Side-chain replacements in an antibody Fv against an HTH cro/C1-type protein

The target was an HTH cro/C1-type domain-containing protein from Oscillospiraceae.

Target sequence: MDQLTALIKQEIKKQYKSVRQFTTYLDIPYTTIASALKNGVGGTAYDTVTKICQALDIQLINYQNPVLINQDVLNVLERYNSLDEKGMHVVRTVLEIETARCAGQPITSEFIENGK

Starting Fv, numbered sequentially along each chain: VH: EVKLHQSGAELVNPGASVKISCKAPGYTSTYYVMEWVKQRPGHGLEWIGEINIANGKTNYNEKFKDKATFTADTSSNTAYMQLSSLTSDDSAVYYCAKGNYLYWGQGTTVTVSS VL: DIELTQSPSSMYASLGERVTITCKASQDVDEYLNWFQQKPGKSPKTLIYHADNLMDGVPSRFSGSGSGQDYSLIISSLEFEDMGIYYCLQSAGHDDTFGGGTKLELK

A model of the two together, with the target as the first chain:
């Protein structure tokens, strides 16, 4: 099973109590989803895969909105995804502080407390 | 770790109504389904029903269809359950849970006075 | 409705002991089964979702297994903080149903 299909399966399990609930609430035919999950999404229309991912908050990188992704950025993503919840919180806090600094925004006591 | 915040305890008269709120944090915004669960002292857990907070679709346990009414405010990521025509059998702790029951509220105790 | 029968209804166990709690469904629930822990005065806490998926932040001594009608929650080495009531839930049927609970106490 490819990694995207595995991620879709896992996110459905978290967000919905069943595949049928997912398909009912998001107006996607059950047979379409069941087939994609059984056989992998590689044979599923791109627009359908995009709708599934959007409904599950899975971001797909596409060429219409390019983001520079070099090896350094890929390494950061891999390291971030390997962290526990506490580690992710620390990284997100540092990112908020540094983003505000780079955008010229004042650093507040709220940012400093969250950064600790 | 508690992730959902429910409204406070209610002491109400028989025949009255009560409305319980359940607010979810923004990081669960794509977890659209809110489940509602009843627990009476010394009893197990009973599923009341669910609401999709994005589109308002509901599904009720038949036992509760004339007792509970679900609404939601998508912009505040908040679900509501109204319980009507209260009797002593409605005295319980009511929980909300989001997604596939991954995040639970702290519970709301409803006490119907005799 | 799909009935869930938990066994045992209560038990005593020693620290470090391997504990197994079972949940038997009246029909096939296709792994749509969750496990929760509830301590006195607290809300349920999700341990396992979809039969065998460990919730983030739950210690690895907890695991779930099973398929069809027969499911188990396993605590590989019991710790003091594991005391409480354990519930299973199925979400395969039209209505969700919970098991009757298993009270786990320190011996």
């Amino acid at each position: 099973m490819d990694q995207l299909t595995a991620l879709i399966k896992q996110e459905i399990k978290k967000q919905y109590k069943s595949v049928r609930q997912f398909t009912t609430y998001l107006d996607i035919p059950y047979t379409t989803i069941a087939s994609a999950l059984k056989n992998g999404v590689g044979g599923t229309a791109y627009d359908t895969v995009t709708k599934i991912c959007q409904a599950l908050d899975i971001q797909l990188i596409n060429y219409q909105n390019p983001v520079l992704i070099n090896q350094d950025v890929l390494n950061v993503l891999e390291r971030y995804n390997s962290l526990d919840e506490k580690g992710m919180h620390v990284v997100r806090t540092v990112l908020e502080i540094e983003t505000a600094r780079c955008a010229g925004q004042p650093i507040t006591s709220e940012f400093i407390e969250n950064g600790k | 770790e508690v992730k959902l915040h429910q409204s406070g305890a209610e002491l109400v008269n028989p025949g009255a109504s009560v409305k319980i709120s359940c607010k979810a944090p923004g990081y669960t915004s794509t977890y659209y389904v809110m489940e509602w669960v009843k627990q009476r002292p010394g009893h197990g857990l009973e599923w009341i029903g669910e609401i999709n907070i994005a589109n308002g679709k509901t599904n009720y346990n038949e036992k509760f269809k004339d007792k509970a009414t679900f609404t939601a405010d998508t912009s505040s990521n908040t679900a509501y359950m109204q319980l009507s025509s209260l009797t002593s059998d409605d005295s319980a702790v009511y929980y909300c849970a989001k997604g596939n029951y991954l995040y639970w509220g702290q519970g709301t105790t409803v006490t119907v006075s005799s | 409705d799909i009935e869930l029968t938990q066994s045992p209804s209560s038990m005593y166990a020693s620290l470090g002991e391997r504990v197994t709690i079972t949940c038997k469904a009246s029909q096939d629930v296709d792994e749509y089964l969750n496990w929760f822990q509830q301590k006195p005065g607290k809300s349920p806490k999700t341990l396992i979702y979809h039969a065998d998926n460990l919730m983030d932040g739950v210690p690895s001594r907890f695991s779930g297994s099973g398929s069809g009608q027969d499911y188990s929650l396993i605590i590989s080495s019991l710790e003091f903080e594991d005391m409480g009531i354990y519930y299973c839930l199925q979400s395969a049927g039209h209505d969700d149903t919970f098991g009757g609970g298993t009270k786990l106490e320190l011996k």

All structures and binding outcomes described here were computed, and none was measured.

The first design modeled was light M55N, which appeared to leave binding unaffected. Neither methionine nor asparagine made a lasting target contact from this CDR-L2 position, and the starting Fv remained the parent sequence.

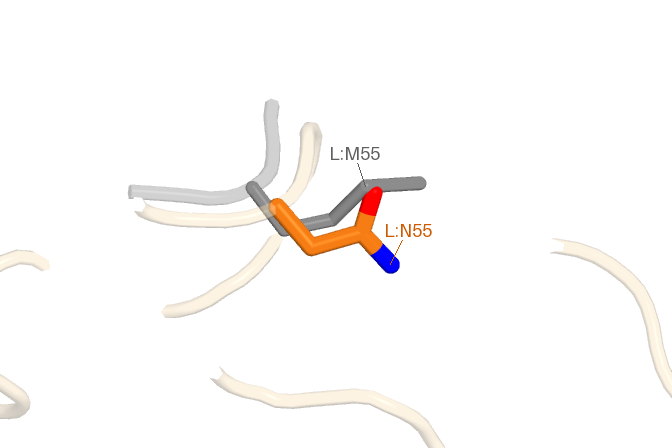
Light M55N, with the old side chain gray and the new one orange; target residues, blue in the close-ups, are too distant to appear here. In every panel, a dashed line is a polar contact in that particular model; the discussion ignores those that don't recur across predictions.

With heavy E35D in place, predicted binding stayed about the same. The shorter aspartate in CDR-H1 still formed the salt bridge to target Lys17, suggesting that either acid could serve. The replacement was not kept.

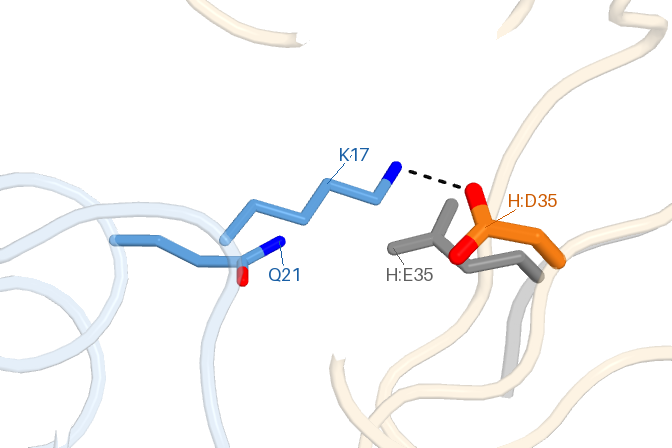
Heavy E35D beside target Lys17 and Gln21.

Predicted engagement of the target waned with heavy N100D. In CDR-H3, Asn100 had hydrogen-bonded to the backbone of target Lys13 and Lys14 and rested against Lys14, Tyr16 and Lys17. Aspartate only grazed Lys17, and the Fv docked differently. Unlike an amide, a carboxylate cannot donate a hydrogen bond to a backbone carbonyl, which may explain the loss.

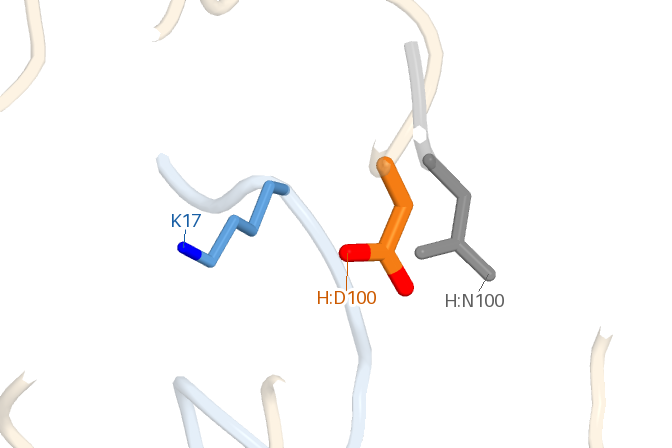
Heavy N100D near target Lys17, with the old binder overlaid on the new pose.

When heavy T28I + N52F was modeled, the complex was stabilized. Position 28 in CDR-H1 had no consistent contact before or after. In CDR-H2, Asn52 had touched only target Tyr25, whereas phenylalanine reached Tyr16, Tyr25 and Leu26, a hydrophobic cluster well suited to an aromatic ring. Nearby, heavy Tyr31 traded target Gln15 for Tyr16 and Ala55. This design alone could not separate the two replacements, and both entered the parent sequence.

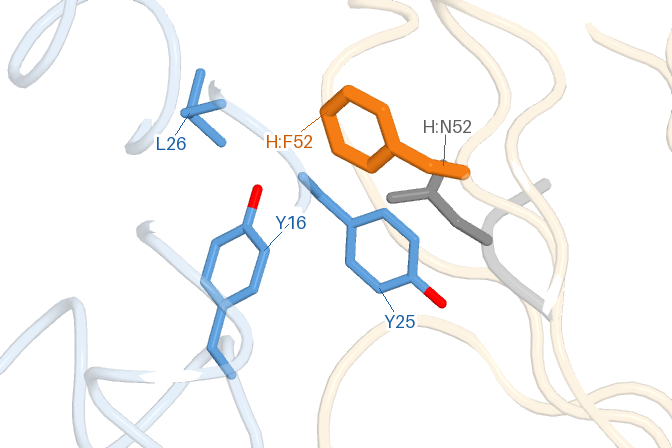
Heavy N52F among target Tyr16, Tyr25 and Leu26.

Next to be modeled was heavy N55R, which appeared to impair binding. This CDR-H2 position kept its hydrogen bond to the backbone of target Tyr25 and added contact with Leu26. However, arginine brought a positive charge close to target Lys51, and heavy Phe52 lost touch with target Tyr16. Either could have outweighed the extra packing.

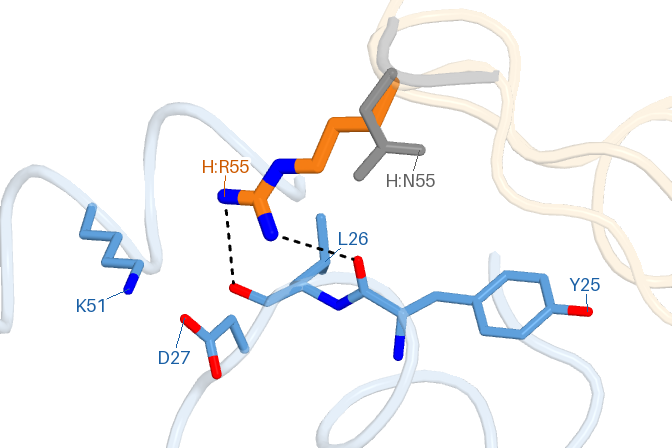
Heavy N55R with target Tyr25, Leu26, Asp27 and Lys51.

With heavy E50Y + N100R, the Fv was predicted to bind far worse. Heavy Glu50 in CDR-H2 had paired with target Lys17 and hydrogen-bonded to Gln21 and Tyr25, while heavy Asn100 had held the target backbone. The variant could not be placed reliably, so its contacts were unknown. Removing an acid and adding a base near Lys17 seemed a poor match, but neither replacement could be blamed individually.

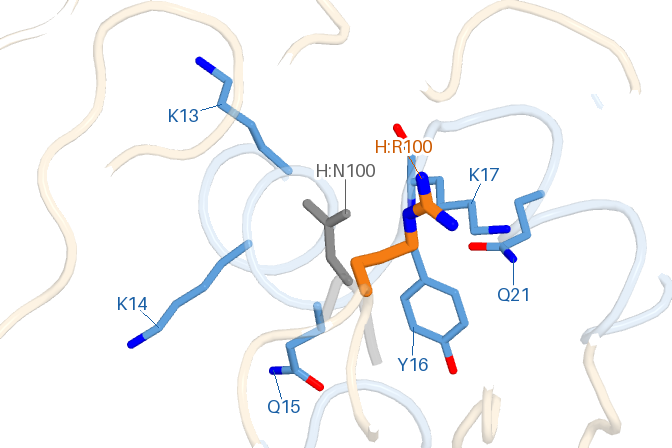
Heavy N100R overlaid on the earlier pose, with target Lys13 through Lys17 and Gln21.

Computed engagement fell sharply for heavy K57R + N100F. Lys57 in CDR-H2 had lain against target Tyr25, and Asn100 had bonded to the backbone of target Lys13 and Gln15. No dependable complex emerged. Exchanging a small amide for a bulky ring was the more drastic change, though its effect was not isolated.

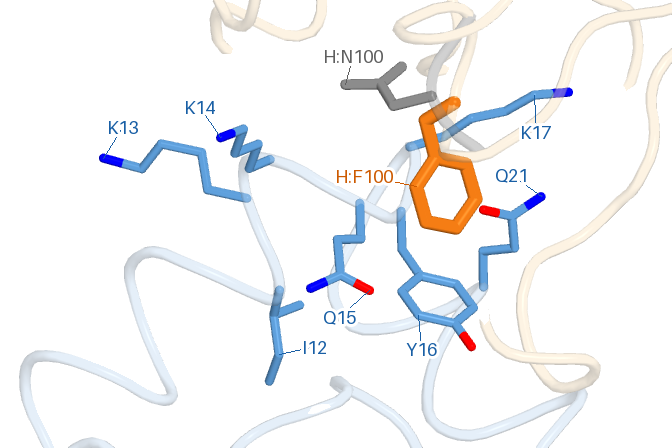
Heavy N100F overlaid on the earlier pose, with target Ile12 through Lys17 and Gln21.

Modeling heavy Y31I gave a less stable complex. Tyr31 in CDR-H1 had contacted target Ala55 and used its own backbone to hydrogen-bond to target Tyr16. Isoleucine did neither, and heavy Phe52 also lost its Tyr16 contact. The beta-branched side chain may have shifted the loop, and new hydrogen bonds elsewhere to target Gln21 and Lys17 apparently did not compensate.

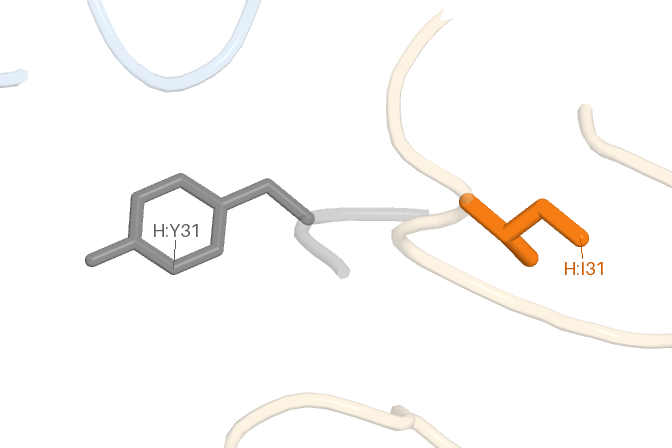
Heavy Y31I, with no target residue near enough to draw.

The next design, heavy F52N, greatly impaired modeled binding. Asparagine touched only target Tyr25, giving up Tyr16 and Leu26, and heavy Tyr31 slipped back to target Gln15. Because heavy Ile28 was still present, this reversal isolated position 52 and pointed to the phenylalanine as the source of the earlier gain.

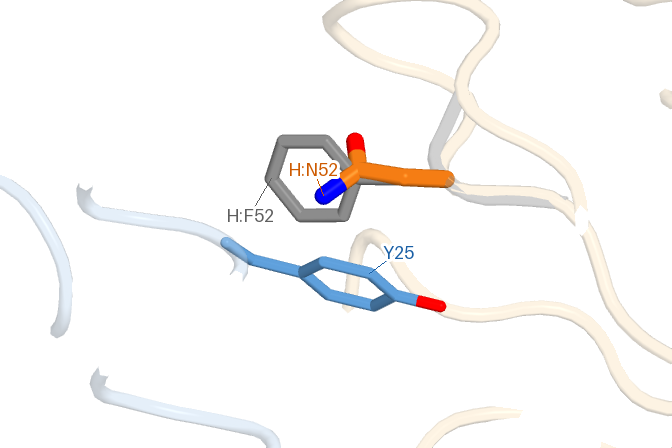
Heavy F52N beside target Tyr25.

With heavy N100D placed in the parent sequence that now carried Phe52, predicted binding was far worse. Asparagine had bonded to the backbone of target Lys13 and Gln15 and leaned on Tyr16, but aspartate yielded no trustworthy arrangement. The same replacement had now hurt in two backgrounds. Since the two side chains are nearly equal in size, charge or hydrogen bonding was the likely cause.

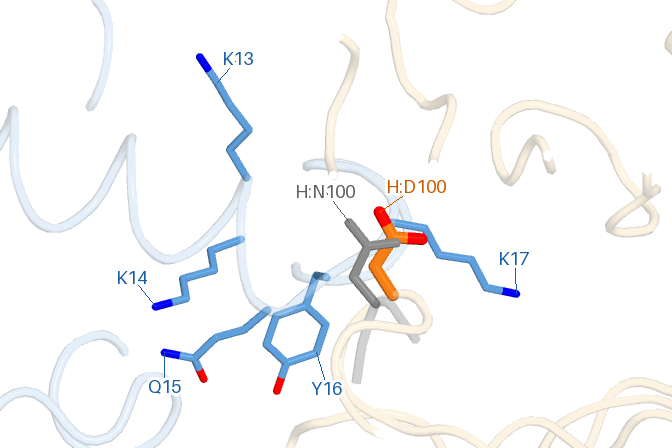
Heavy N100D overlaid on the earlier pose, with target Lys13 through Lys17.

Predicted engagement persisted essentially unchanged with heavy I53V. Although next to Phe52 in CDR-H2, neither side chain made steady contact with the target, and Ile53 stayed.

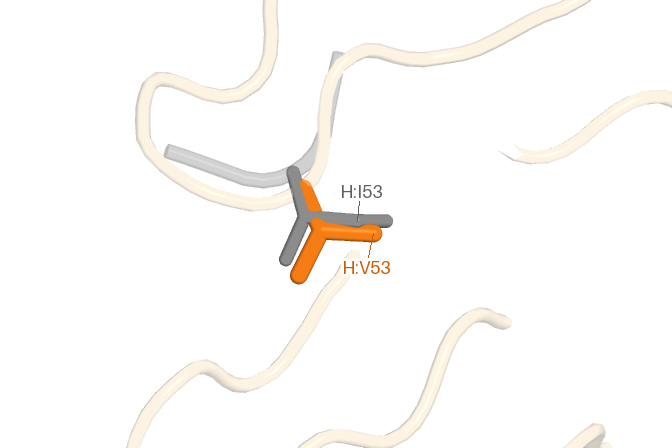
Heavy I53V, with no target residue within drawing range.

When heavy V33P + F52W was modeled, the complex was severely destabilized. Val33 in CDR-H1 had shared target Tyr16 and Tyr25 with Phe52, and the variant had no reliable docking position. Proline could have distorted the backbone, or tryptophan could have crowded the patch; the pair did not distinguish these possibilities.

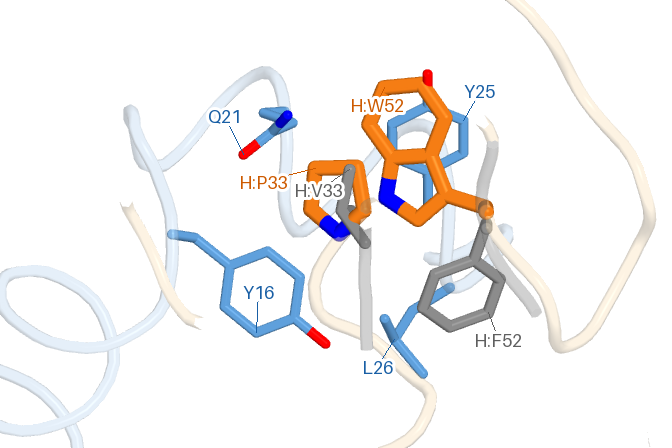
Heavy V33P + F52W overlaid on the earlier pose, with target Tyr16, Gln21, Tyr25 and Leu26.

Light Y32K was modeled next, and it appeared to enhance binding. Tyr32 in CDR-L1 had touched target Lys17 and Ser18, while lysine kept only Ser18. Heavy Asn100 and light Tyr49 also lost their interactions with target Lys13. The contacts did not explain the improvement. Light Lys32 joined the parent sequence.

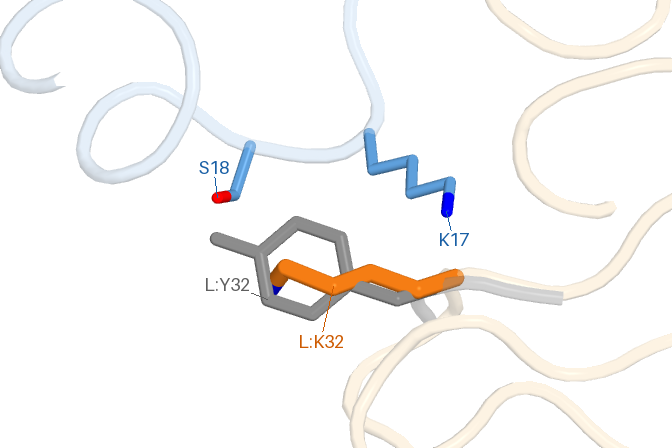
Light Y32K beside target Lys17 and Ser18.

With heavy Y31E, the Fv was expected to bind about as well as before. Glutamate preserved both the backbone hydrogen bond to target Tyr16 and the contact with Ala55. Set against the isoleucine result, this suggested that loop placement mattered more here than an aromatic ring. Tyr31 was retained.

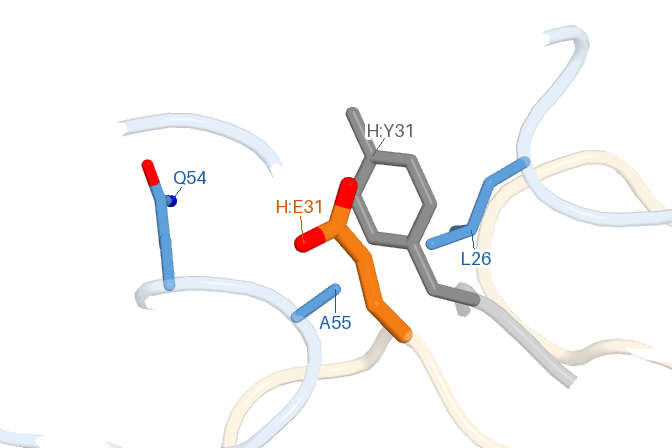
Heavy Y31E with target Leu26, Gln54 and Ala55.

Computed engagement weakened with light Y49R. This framework tyrosine had hydrogen-bonded to target Gln10 and lain against Lys14. Arginine stayed against Lys14 and bonded to its backbone instead, while light His50 gained bonds to the backbone of target Lys13 and Tyr16. Losing the ring, or adding positive charge beside two target lysines, may have cost more than those bonds returned.

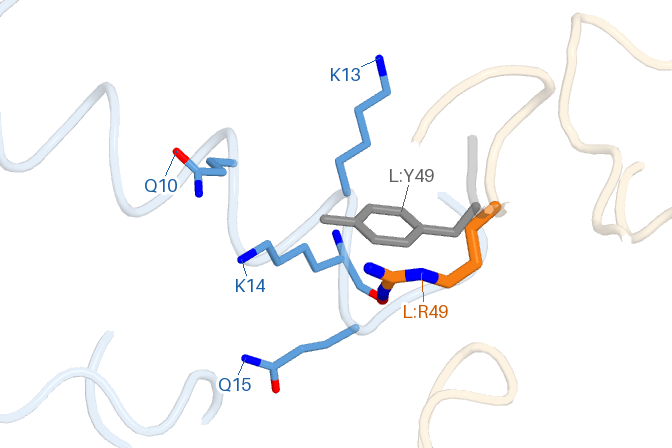
Light Y49R with target Gln10, Lys13, Lys14 and Gln15.

When light D56G was modeled, the stability of the complex was largely unaffected. Glycine removed a CDR-L2 salt bridge to target Lys14, and light Tyr49 lost its hydrogen bond to target Gln10, so neither interaction seemed essential. The parent sequence kept Asp56.

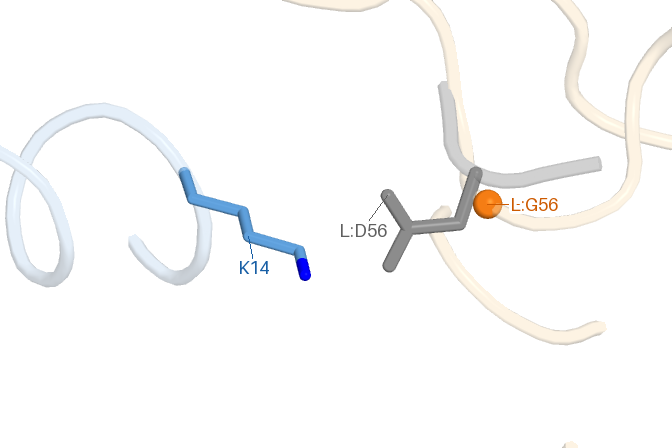
Light D56G near target Lys14.

Heavy E50N, once modeled, appeared to impair binding. Asparagine kept the hydrogen bond to target Tyr25 but lost the packing against it, the bond to Gln21 and the salt bridge to Lys17. The charge and reach of glutamate probably let it serve all three residues at once.

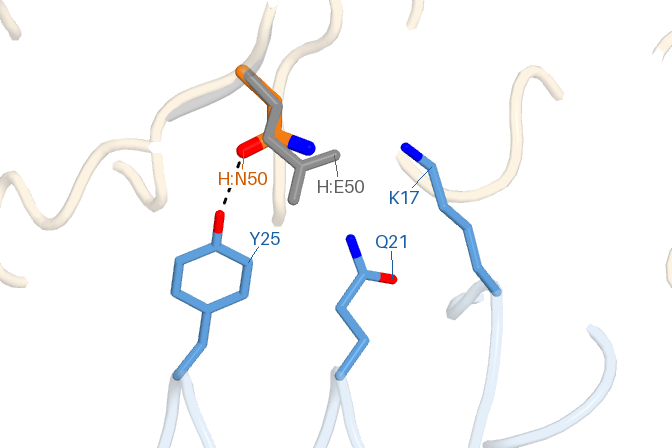
Heavy E50N with target Lys17, Gln21 and Tyr25.

The best design overall carried heavy T28I + N52F and light Y32K. It was predicted to bind far better than the starting Fv, with a confidently modeled interface.

Final sequence: VH: EVKLHQSGAELVNPGASVKISCKAPGYISTYYVMEWVKQRPGHGLEWIGEIFIANGKTNYNEKFKDKATFTADTSSNTAYMQLSSLTSDDSAVYYCAKGNYLYWGQGTTVTVSS VL: DIELTQSPSSMYASLGERVTITCKASQDVDEKLNWFQQKPGKSPKTLIYHADNLMDGVPSRFSGSGSGQDYSLIISSLEFEDMGIYYCLQSAGHDDTFGGGTKLELK

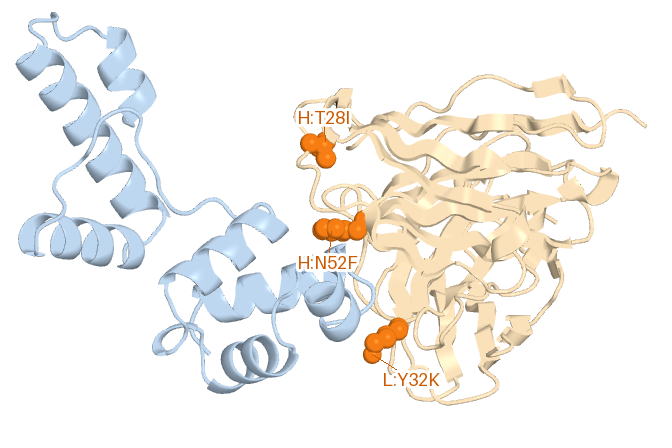
The whole final complex, with the target pale blue, the binder pale orange and the side chains changed from the start as orange spheres.

Against this target, the predictions favored phenylalanine at heavy 52, covering target Tyr16, Tyr25 and Leu26 with heavy Val33 alongside. They also favored acids around target Lys17, supplied by heavy Glu35, heavy Glu50 and light Asp96. Aspartate sufficed at heavy 35, whereas a shorter, neutral residue fell short at heavy 50. Heavy 100 did best as a small, neutral asparagine against the target backbone, and every design that replaced it fared worse. Lysine was preferred to tyrosine at light 32 for reasons that remained unclear, while heavy 53, light 55 and light 56 tolerated the replacements tried.

The predictions argued against arginine at heavy 55 or light 49, both near target lysines, against isoleucine at heavy 31, and against combining proline at heavy 33 with tryptophan at heavy 52. Above all, they favored keeping the aromatic packing, the acids around target Lys17 and the backbone contact of heavy Asn100 intact together.